The target is a SnoaL-like domain-containing protein from Dietzia.

Target sequence: MKFEMPGNCGNSPRMQTVAEFARAWGEADSEFFGEWFSGEPEWAVLPGEASTSDVMNNLRGDIEELQILDVVTHGKFGSVDGTARTKSGDRLHFAHFLVFTSAAKSGKIASIRSYLVGA

Starting binder sequence: GVRKPTAEEGDIAESLIEKFNPGKPSDAKDIVKYLEENPEAFRYFNLYLVYYFAKLEGYPPDDIEVVRR

Structure prediction before any mutation:
């Protein structure tokens, strides 16, 4: 997967983690999820009604290119948006809103709210 | 780099709050439809989410940080 992010996230550990979540989502990187999830996080892909278990079982492995456009953080909150292109050529816009267990850089991901908008 | 949101960015985010409640699950379909029809709004949607939930928990909005491409 080709991955691009804004070059100036480097001094914010929370922004780096939030950007890495987007990469891990696009690559279905279970090692990242094992490291950064607080046990069993609540993960909703909106407007769907899929359970967290269904979301985890249907992680994207078909993303060819992923570009982060914006990262926003405040304490235990983080959000990332961007665009992706699938191997079949479909384009989508994504947004992931994350709540961490604390504002500390060692805080884990407790919940995820994802919005996917496709062509 | 890392910066605070501009006043214009904050105004755009607040206008989305007036249209949709991101904490209300029944608004999710309307939110996604709006973003489909207004793709530029997607880039402000993250700011809106963080602003809404941070304010709900009493965090000052002037501590929000952004990086935009």
């Amino acid at each position: 997967m080709k991955f691009e992010m804004p070059g100036n996230c480097g001094n914010s550990p929370r922004m780096q983690t939030v950007a890495e979540f987007a990469r891990a989502w696009g690559e279905a990187d279970s090692e990242f999820f094992g490291e950064w999830f607080s046990g069993e996080p609540e993960w909703a892909v909106l407007p769907g009604e899929a359970s967290t278990s269904d979301v985890m079982n249907n992680l994207r492995g078909d993303i060819e290119e992923l570009q982060i456009l914006d990262v926003v953080t405040h304490g235990k909150f983080g959000s990332v948006d961007g665009t992706a292109r699938t191997k079949s050529g479909d384009r989508l816009h994504f947004a992931h809103f994350l709540v961490f267990t604390s504002a500390a850089k060692s805080g884990k991901i407790a919940s995820i709210r994802s919005y996917l908008v496709g062509a | 780099g890392v910066r605070k949101p501009t006043a214009e960015e904050g105004d755009i985010a607040e206008s989305l709050i007036e249209k949709f409640n991101p904490g209300k699950p029944s608004d999710a379909k309307d939110i996604v439809k709006y973003l489909e029809e207004n793709p530029e709004a997607f880039r402000y949607f993250n700011l809106y989410l963080v602003y809404y939930f941070a304010k709900l928990e009493g965090y000052p909005p002037d501590d929000i940080e952004v990086v935009r491409r």

All structures here are computed rather than measured, as is every judgment of whether a mutation strengthens, weakens or preserves binding.

## Round 1: position 69

Per the model, Arg69→Asn probably leaves recognition of the target intact. This residue, the binder's last, still packs against the target's Leu69 and pairs with its backbone, while trading contact with Gln67 for Pro6. Backbone pairing needs no particular side chain, which may explain the tolerance. The starting design remains the incumbent.

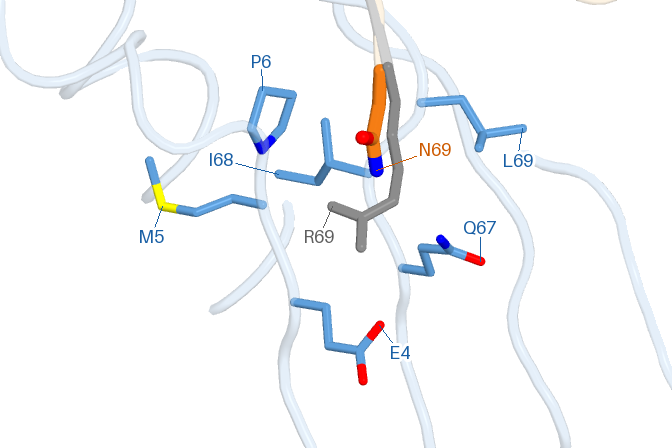
Arg69→Asn near the target's Pro6, Gln67 and Leu69, with the old side chain gray, the new one orange and target residues blue. Throughout, dashed lines are the polar contacts of just the one model drawn; the text follows the consensus of the predictions, so the two can differ.

## Round 2: positions 2 and 46

Model output for Val2→Ser with Asn46→Lys: impaired binding. Ser2 keeps the contact with the target's Met15. In the binder's third helix, Asn46 hydrogen-bonds to the target's Ser79, Asp81 and Val80 backbone; lysine replaces these bonds with salt bridges to Asp70 and Asp81. Confining a long, charged side chain may cost more than those bridges repay, though Ser2 could also be responsible. Neither mutation is kept.

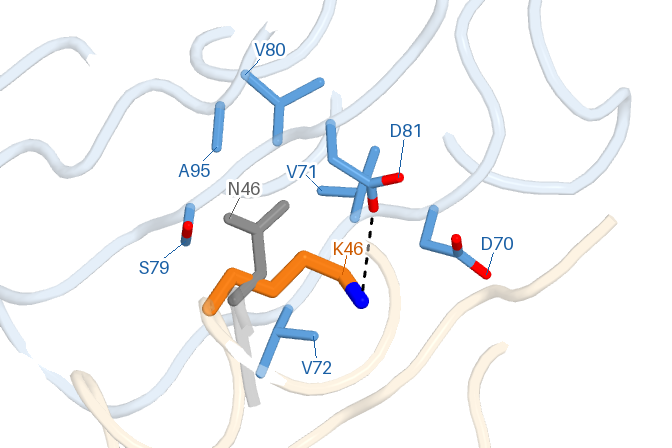
Asn46→Lys beside the target's Asp70, Ser79, Val80 and Asp81.

## Round 3: positions 36, 42 and 68

In the variant with Glu36→Trp, Phe42→Tyr and Arg68→Ser, predicted recognition is poorer. Trp36 reaches beyond the target's Val117 to Gly118 and Ala119. Tyr42 retains the target's His93, Phe94 and Val117 but loses Ala95, and Ser68 exchanges a salt bridge to the target's Asp70 for a hydrogen bond. Either an added hydroxyl in a largely nonpolar patch or the lost charge pair could hurt. The incumbent stays.

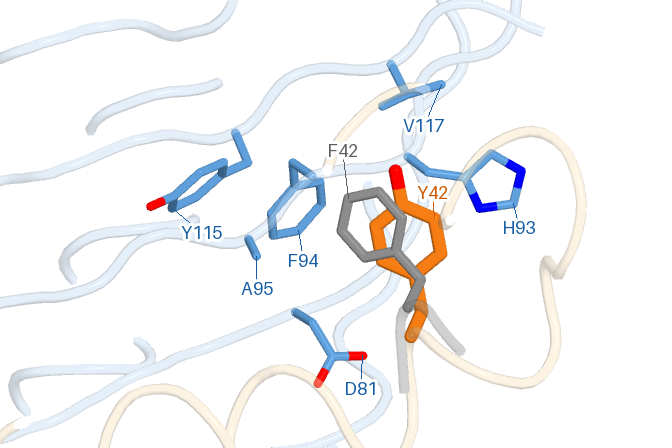
Phe42→Tyr among the target's His93, Phe94, Ala95 and Val117.

## Round 4: positions 49, 59 and 67

Leu49→Phe, Tyr59→Asn and Val67→Ala: a worse binder, by prediction. Phe49 holds the target's Phe97 but loses Tyr115, Asn59 leaves His74 and Phe77, and Ala67 no longer reaches Met15. The binder's Val50 and Phe53 also come off Phe97. Thinner packing is a plausible cause, though no single mutation can be blamed, and all three are dropped.

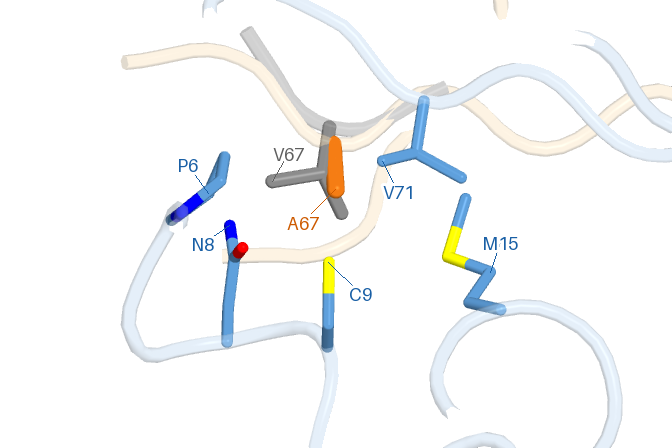
Val67→Ala near the target's Pro6, Cys9, Met15 and Val71.

## Round 5: position 11

According to the model, Asp11→Ala probably preserves recognition. Neither side chain at this spot in the binder's first helix has a lasting contact with the target. The binder's Phe45 picks up the target's Ala95 without evident benefit, and the incumbent is unchanged.

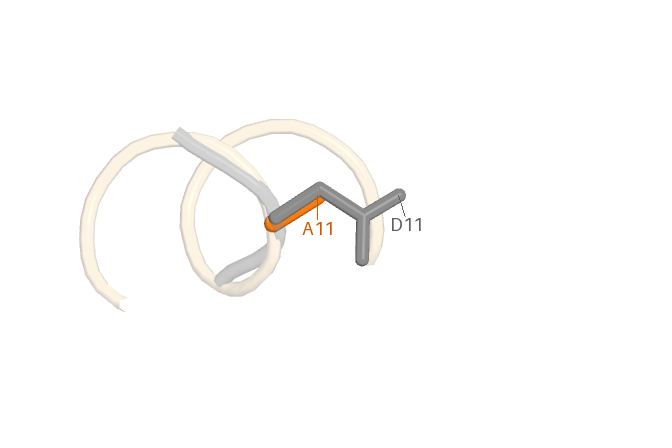
Asp11→Ala, with no target residue close enough to be drawn.

## Round 6: positions 42, 67 and 69

Model output for Phe42→Ile, Val67→Gly and Arg69→Tyr: severely impaired binding. Ile42 falls short of the target's Val117. Gly67 and Tyr69 keep their backbone hydrogen bonds to the target's Val71 and Leu69 but lose all their packing, including Val67's hold on Pro6, Cys9 and Met15. Glycine also tends to destabilize strands. Backbone pairing alone seems insufficient for this end of the binder, and the variant is discarded.

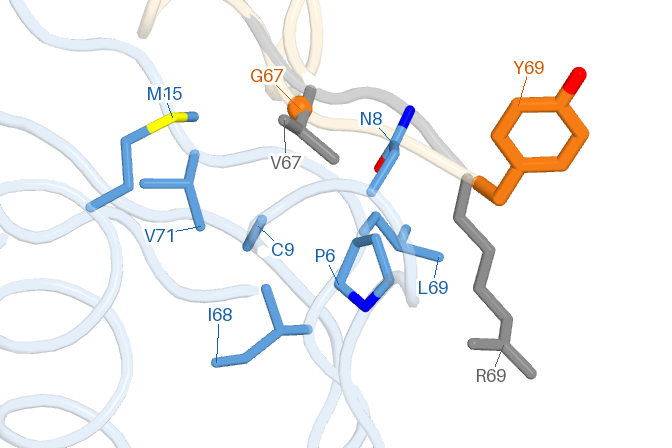
Val67→Gly and Arg69→Tyr with the target's Pro6, Cys9, Met15, Leu69 and Val71.

## Round 7: position 2

With Val2→Pro, predicted recognition is intact. Proline, also small and nonpolar, rests against the target's Met15 as valine does, and the binder's opening loop apparently accommodates its rigid backbone. With no clear gain, Val2 stays.

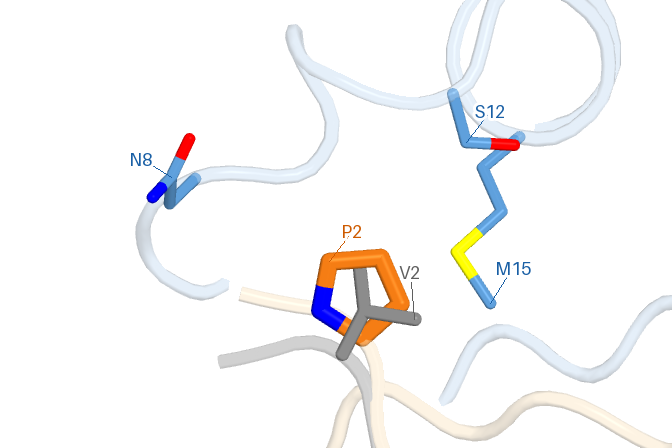
Val2→Pro near the target's Asn8, Ser12 and Met15.

## Round 8: position 36

Glu36→Asp: no appreciable change in predicted binding. The shorter acid, in the binder's second helix, still touches the target's Val117, so the extra reach appears unnecessary. Elsewhere, the binder's Arg69 gains hydrogen bonds to the target backbone at Met5 and Ile68, to no evident advantage. The incumbent holds.

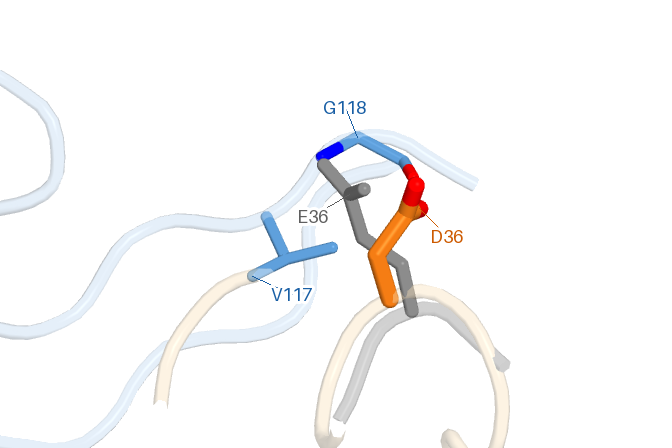
Glu36→Asp beside the target's Val117 and Gly118.

## Round 9: positions 46, 59 and 60

Per the model, Asn46→Val, Tyr59→Leu and Pro60→Asp together probably enhance recognition. Val46 gives up asparagine's side-chain hydrogen bonds but packs against the target's Val72, Ser79 and Asp81, with a backbone hydrogen bond to Ser79. Leu59 keeps the target's His74 while losing Phe77, and Asp60 preserves the backbone bond to His74.

The binder's Val50 now also reaches the target's His74 and Gly78. A compact residue at 46 may let the third helix settle more snugly, although the credit belongs to the set. This variant becomes the incumbent.

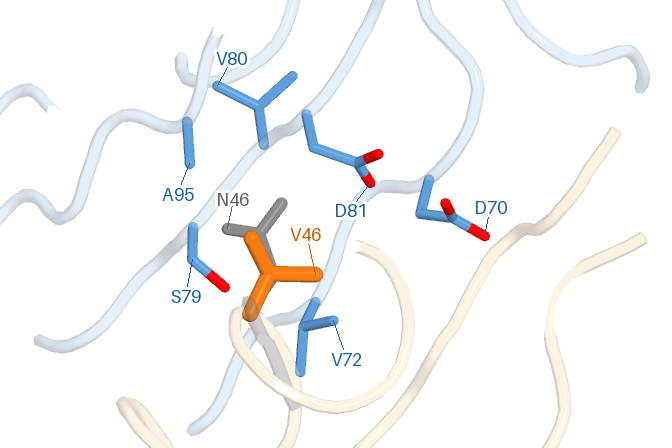
Asn46→Val among the target's Val72, Ser79, Val80 and Asp81.

## Round 10: position 69

Model output for Arg69→Glu: essentially unaltered binding. In the incumbent, Arg69 hydrogen-bonds to the target backbone at Met5, Ile68 and Leu69 and packs against Pro6, Gln67 and Leu69. Glutamate only grazes Pro6 and Leu69. That so much can go suggests this terminal residue contributes little. The mutation is not adopted.

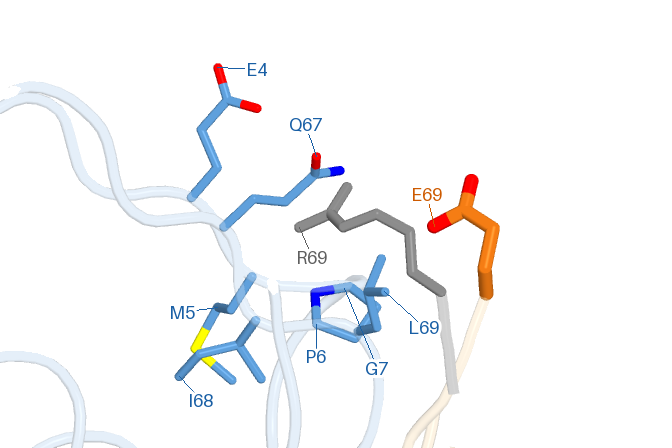
Arg69→Glu near the target's Met5, Pro6, Gln67, Ile68 and Leu69.

## Round 11: positions 54, 57 and 69

In the variant with Ala54→Leu, Glu57→Trp and Arg69→Tyr, computed recognition is poorer. Leu54 meets the target's His74 and Phe77 as alanine does, while Trp57 stays on Phe77 but forfeits the salt bridge to Lys76. Tyr69 packs around the target's Pro6 and Leu69, without the hydrogen bonds to Met5 and Ile68.

The binder's Val50 and Leu59 both lose His74, which hints that added bulk pushes the end of the helix away. The incumbent stays.

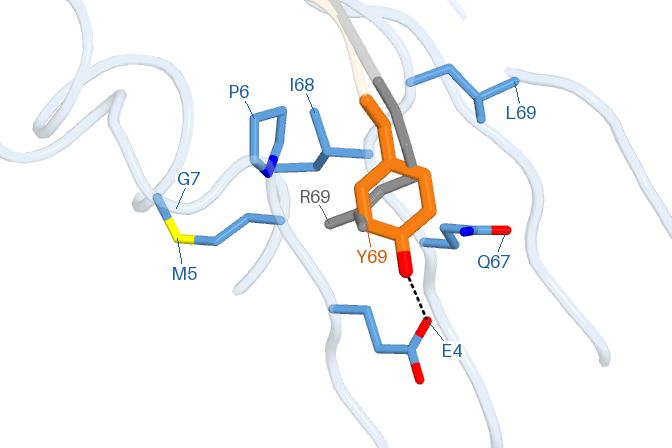
Arg69→Tyr near the target's Met5, Pro6, Gln67 and Leu69.

## Round 12: position 43

Arg43→Tyr: a better binder, by the model's estimate. This third-helix residue trades a salt bridge with the target's Asp70 for packing against the same residue. The binder's Arg68 also pairs with Asp70, so a second arginine may be worth less than a ring covering the surface. Arg69 meanwhile gains a salt bridge to the target's Glu4. Tyr43 joins the incumbent.

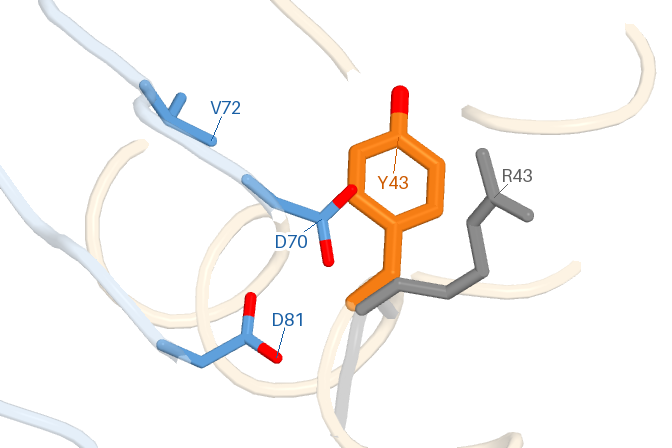
Arg43→Tyr beside the target's Asp70, Val72 and Asp81.

## Round 13: position 1

The model indicates that Gly1→Ile probably impairs recognition. Glycine just brushes the target's Asn8, and isoleucine makes no stable contact. So small a difference does not explain the outcome. Gly1 is retained.

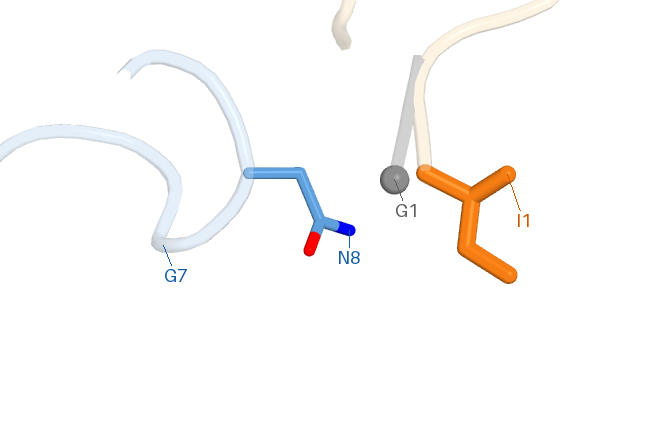
Gly1→Ile near the target's Gly7 and Asn8.

## Round 14: positions 14 and 45

Model output for Glu14→Lys with Phe45→Leu: improved binding. Position 14, in the first helix, has no lasting target contact before or after. Leu45 packs against the target's Tyr115 as phenylalanine does, while the binder's Leu49 regains Tyr115 and Val50 adds Phe77. The smaller side chain may let its neighbors seat better, though an indirect effect of the charge reversal cannot be excluded. Both mutations enter the incumbent.

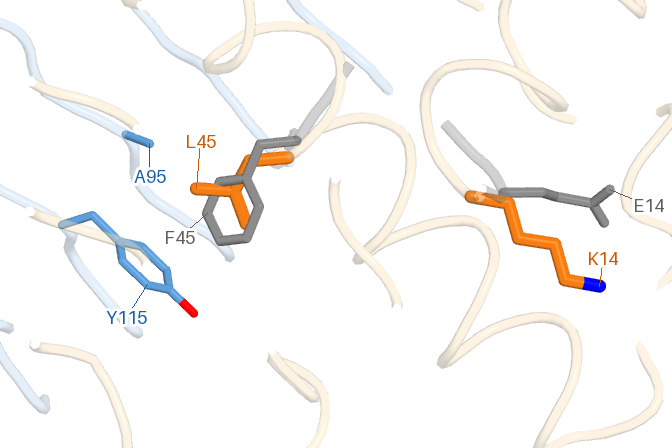
Phe45→Leu and Glu14→Lys, with the target's Ala95 and Tyr115.

## Round 15: positions 31 and 46

In the variant with Ile31→Tyr and Val46→Trp, predicted recognition is far poorer. Tyr31, in the second helix, swaps a faint contact with the target's Tyr115 for Val117 and Gly118. Trp46 lies against the target's Asp70, Val72 and Asp81 and hydrogen-bonds to Asp81, but loses Ser79.

The whole binder shifts, parting its Val2, Pro22 and Ala28 from the target's Met15, Arg113 and Leu46, respectively. One or both rings are probably too large for the original fit, and neither is kept.

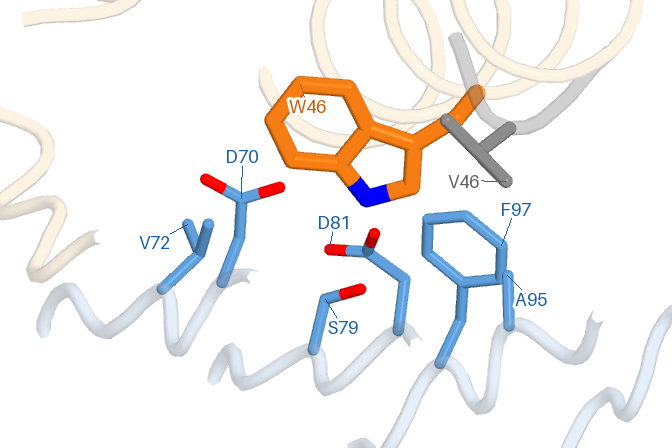
Val46→Trp near the target's Asp70, Val72, Ser79 and Asp81, with the old binder laid onto the new pose.

## Round 16: positions 24, 50 and 53

Lys24→Glu, Val50→Ala and Phe53→Leu: a much worse binder, by prediction. Glu24 loses only a marginal contact with the target's Arg113. Val50 spans the target's Val72, His74, Phe77, Gly78 and Phe97, whereas alanine scarcely reaches Val72. Leu53 keeps Phe77 but loses Phe97. Hollowing out this hydrophobic center is the likeliest cause, though the mutations are not tested separately. The incumbent stands.

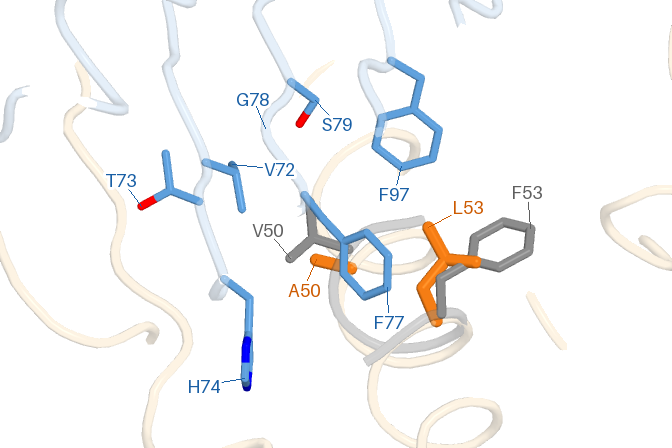
Val50→Ala and Phe53→Leu facing the target's Val72, His74, Phe77 and Phe97.

## Round 17: position 67

Per the model, Val67→Ala on its own probably impairs recognition. Alanine keeps the backbone pairing with the target's Val71 and the contact with Met15, but loses Pro6 and Cys9. Valine's branched side chain seems to matter, both for filling this nook and for favoring a strand, consistent with rounds 4 and 6. Val67 stays.

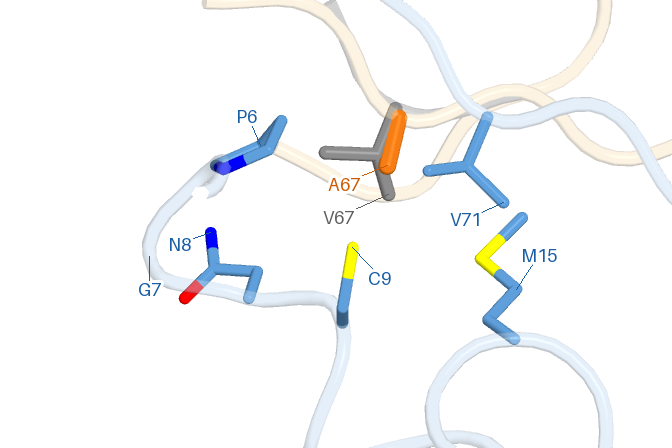
Val67→Ala among the target's Pro6, Cys9, Met15 and Val71.

## Round 18: position 29

Model output for Lys29→Arg: binding about the same. Lysine, in the second helix, has no persistent target contact, and arginine merely skims the target's Pro47. The swap conserves charge at the rim of the interface and is not adopted.

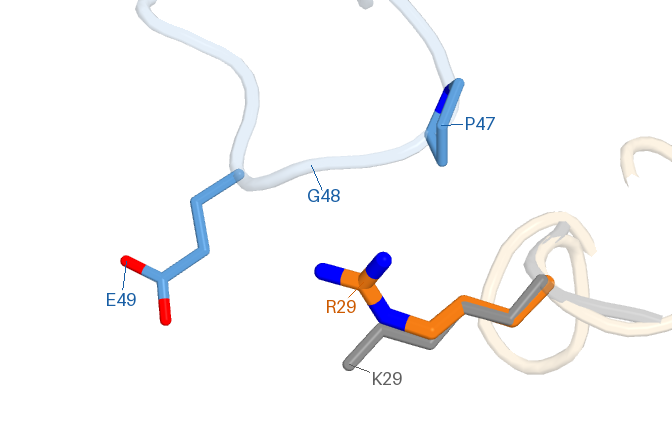
Lys29→Arg near the target's Pro47, Gly48 and Glu49.

## The final design

The best design is the incumbent from round 14, carrying Glu14→Lys, Arg43→Tyr, Phe45→Leu, Asn46→Val, Tyr59→Leu and Pro60→Asp. It is predicted to bind far better than the start, with a confidently modelled interface.

Final sequence: GVRKPTAEEGDIAKSLIEKFNPGKPSDAKDIVKYLEENPEAFYYLVLYLVYYFAKLEGLDPDDIEVVRR

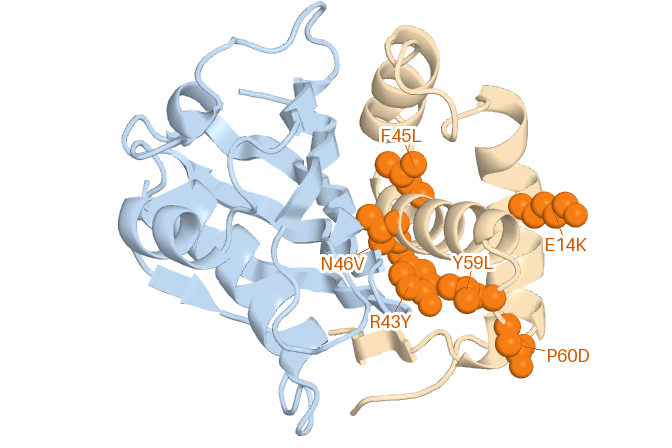
The final complex, with the target pale blue, the binder pale orange and side chains that differ from the start as orange spheres.

## What the target wants

The predictions favor a closely fitted, mostly nonpolar helix against the target's strands. The binder's Val50 and Phe53 cover the target's Phe77 and Phe97, Leu45 and Leu49 meet Tyr115, and Phe42 spans His93 to Ala95 and Val117. Position 46 does best with compact valine, and 43 prefers tyrosine to arginine. At the helix end, the favored design keeps a small Ala54 and pairs Glu57 with the target's Lys76.

The predictions also favor a binder strand paired with the target's backbone at Thr73 and Val71, with Val67 packed against Pro6, Cys9 and Met15 and Arg68 bridging to Asp70. Binder positions 2, 11, 29, 36 and 69 each tolerate the single substitutions tried, while position 1 prefers glycine to isoleucine.

Avoid shrinking the binder's Val67. On the weaker evidence of combined mutations, also avoid trimming 42, 50 or 53, placing lysine or tryptophan at 46, and adding bulk at 31, 54 or 57. Here, snug packing appears to serve predicted binding better than extra salt bridges or larger side chains.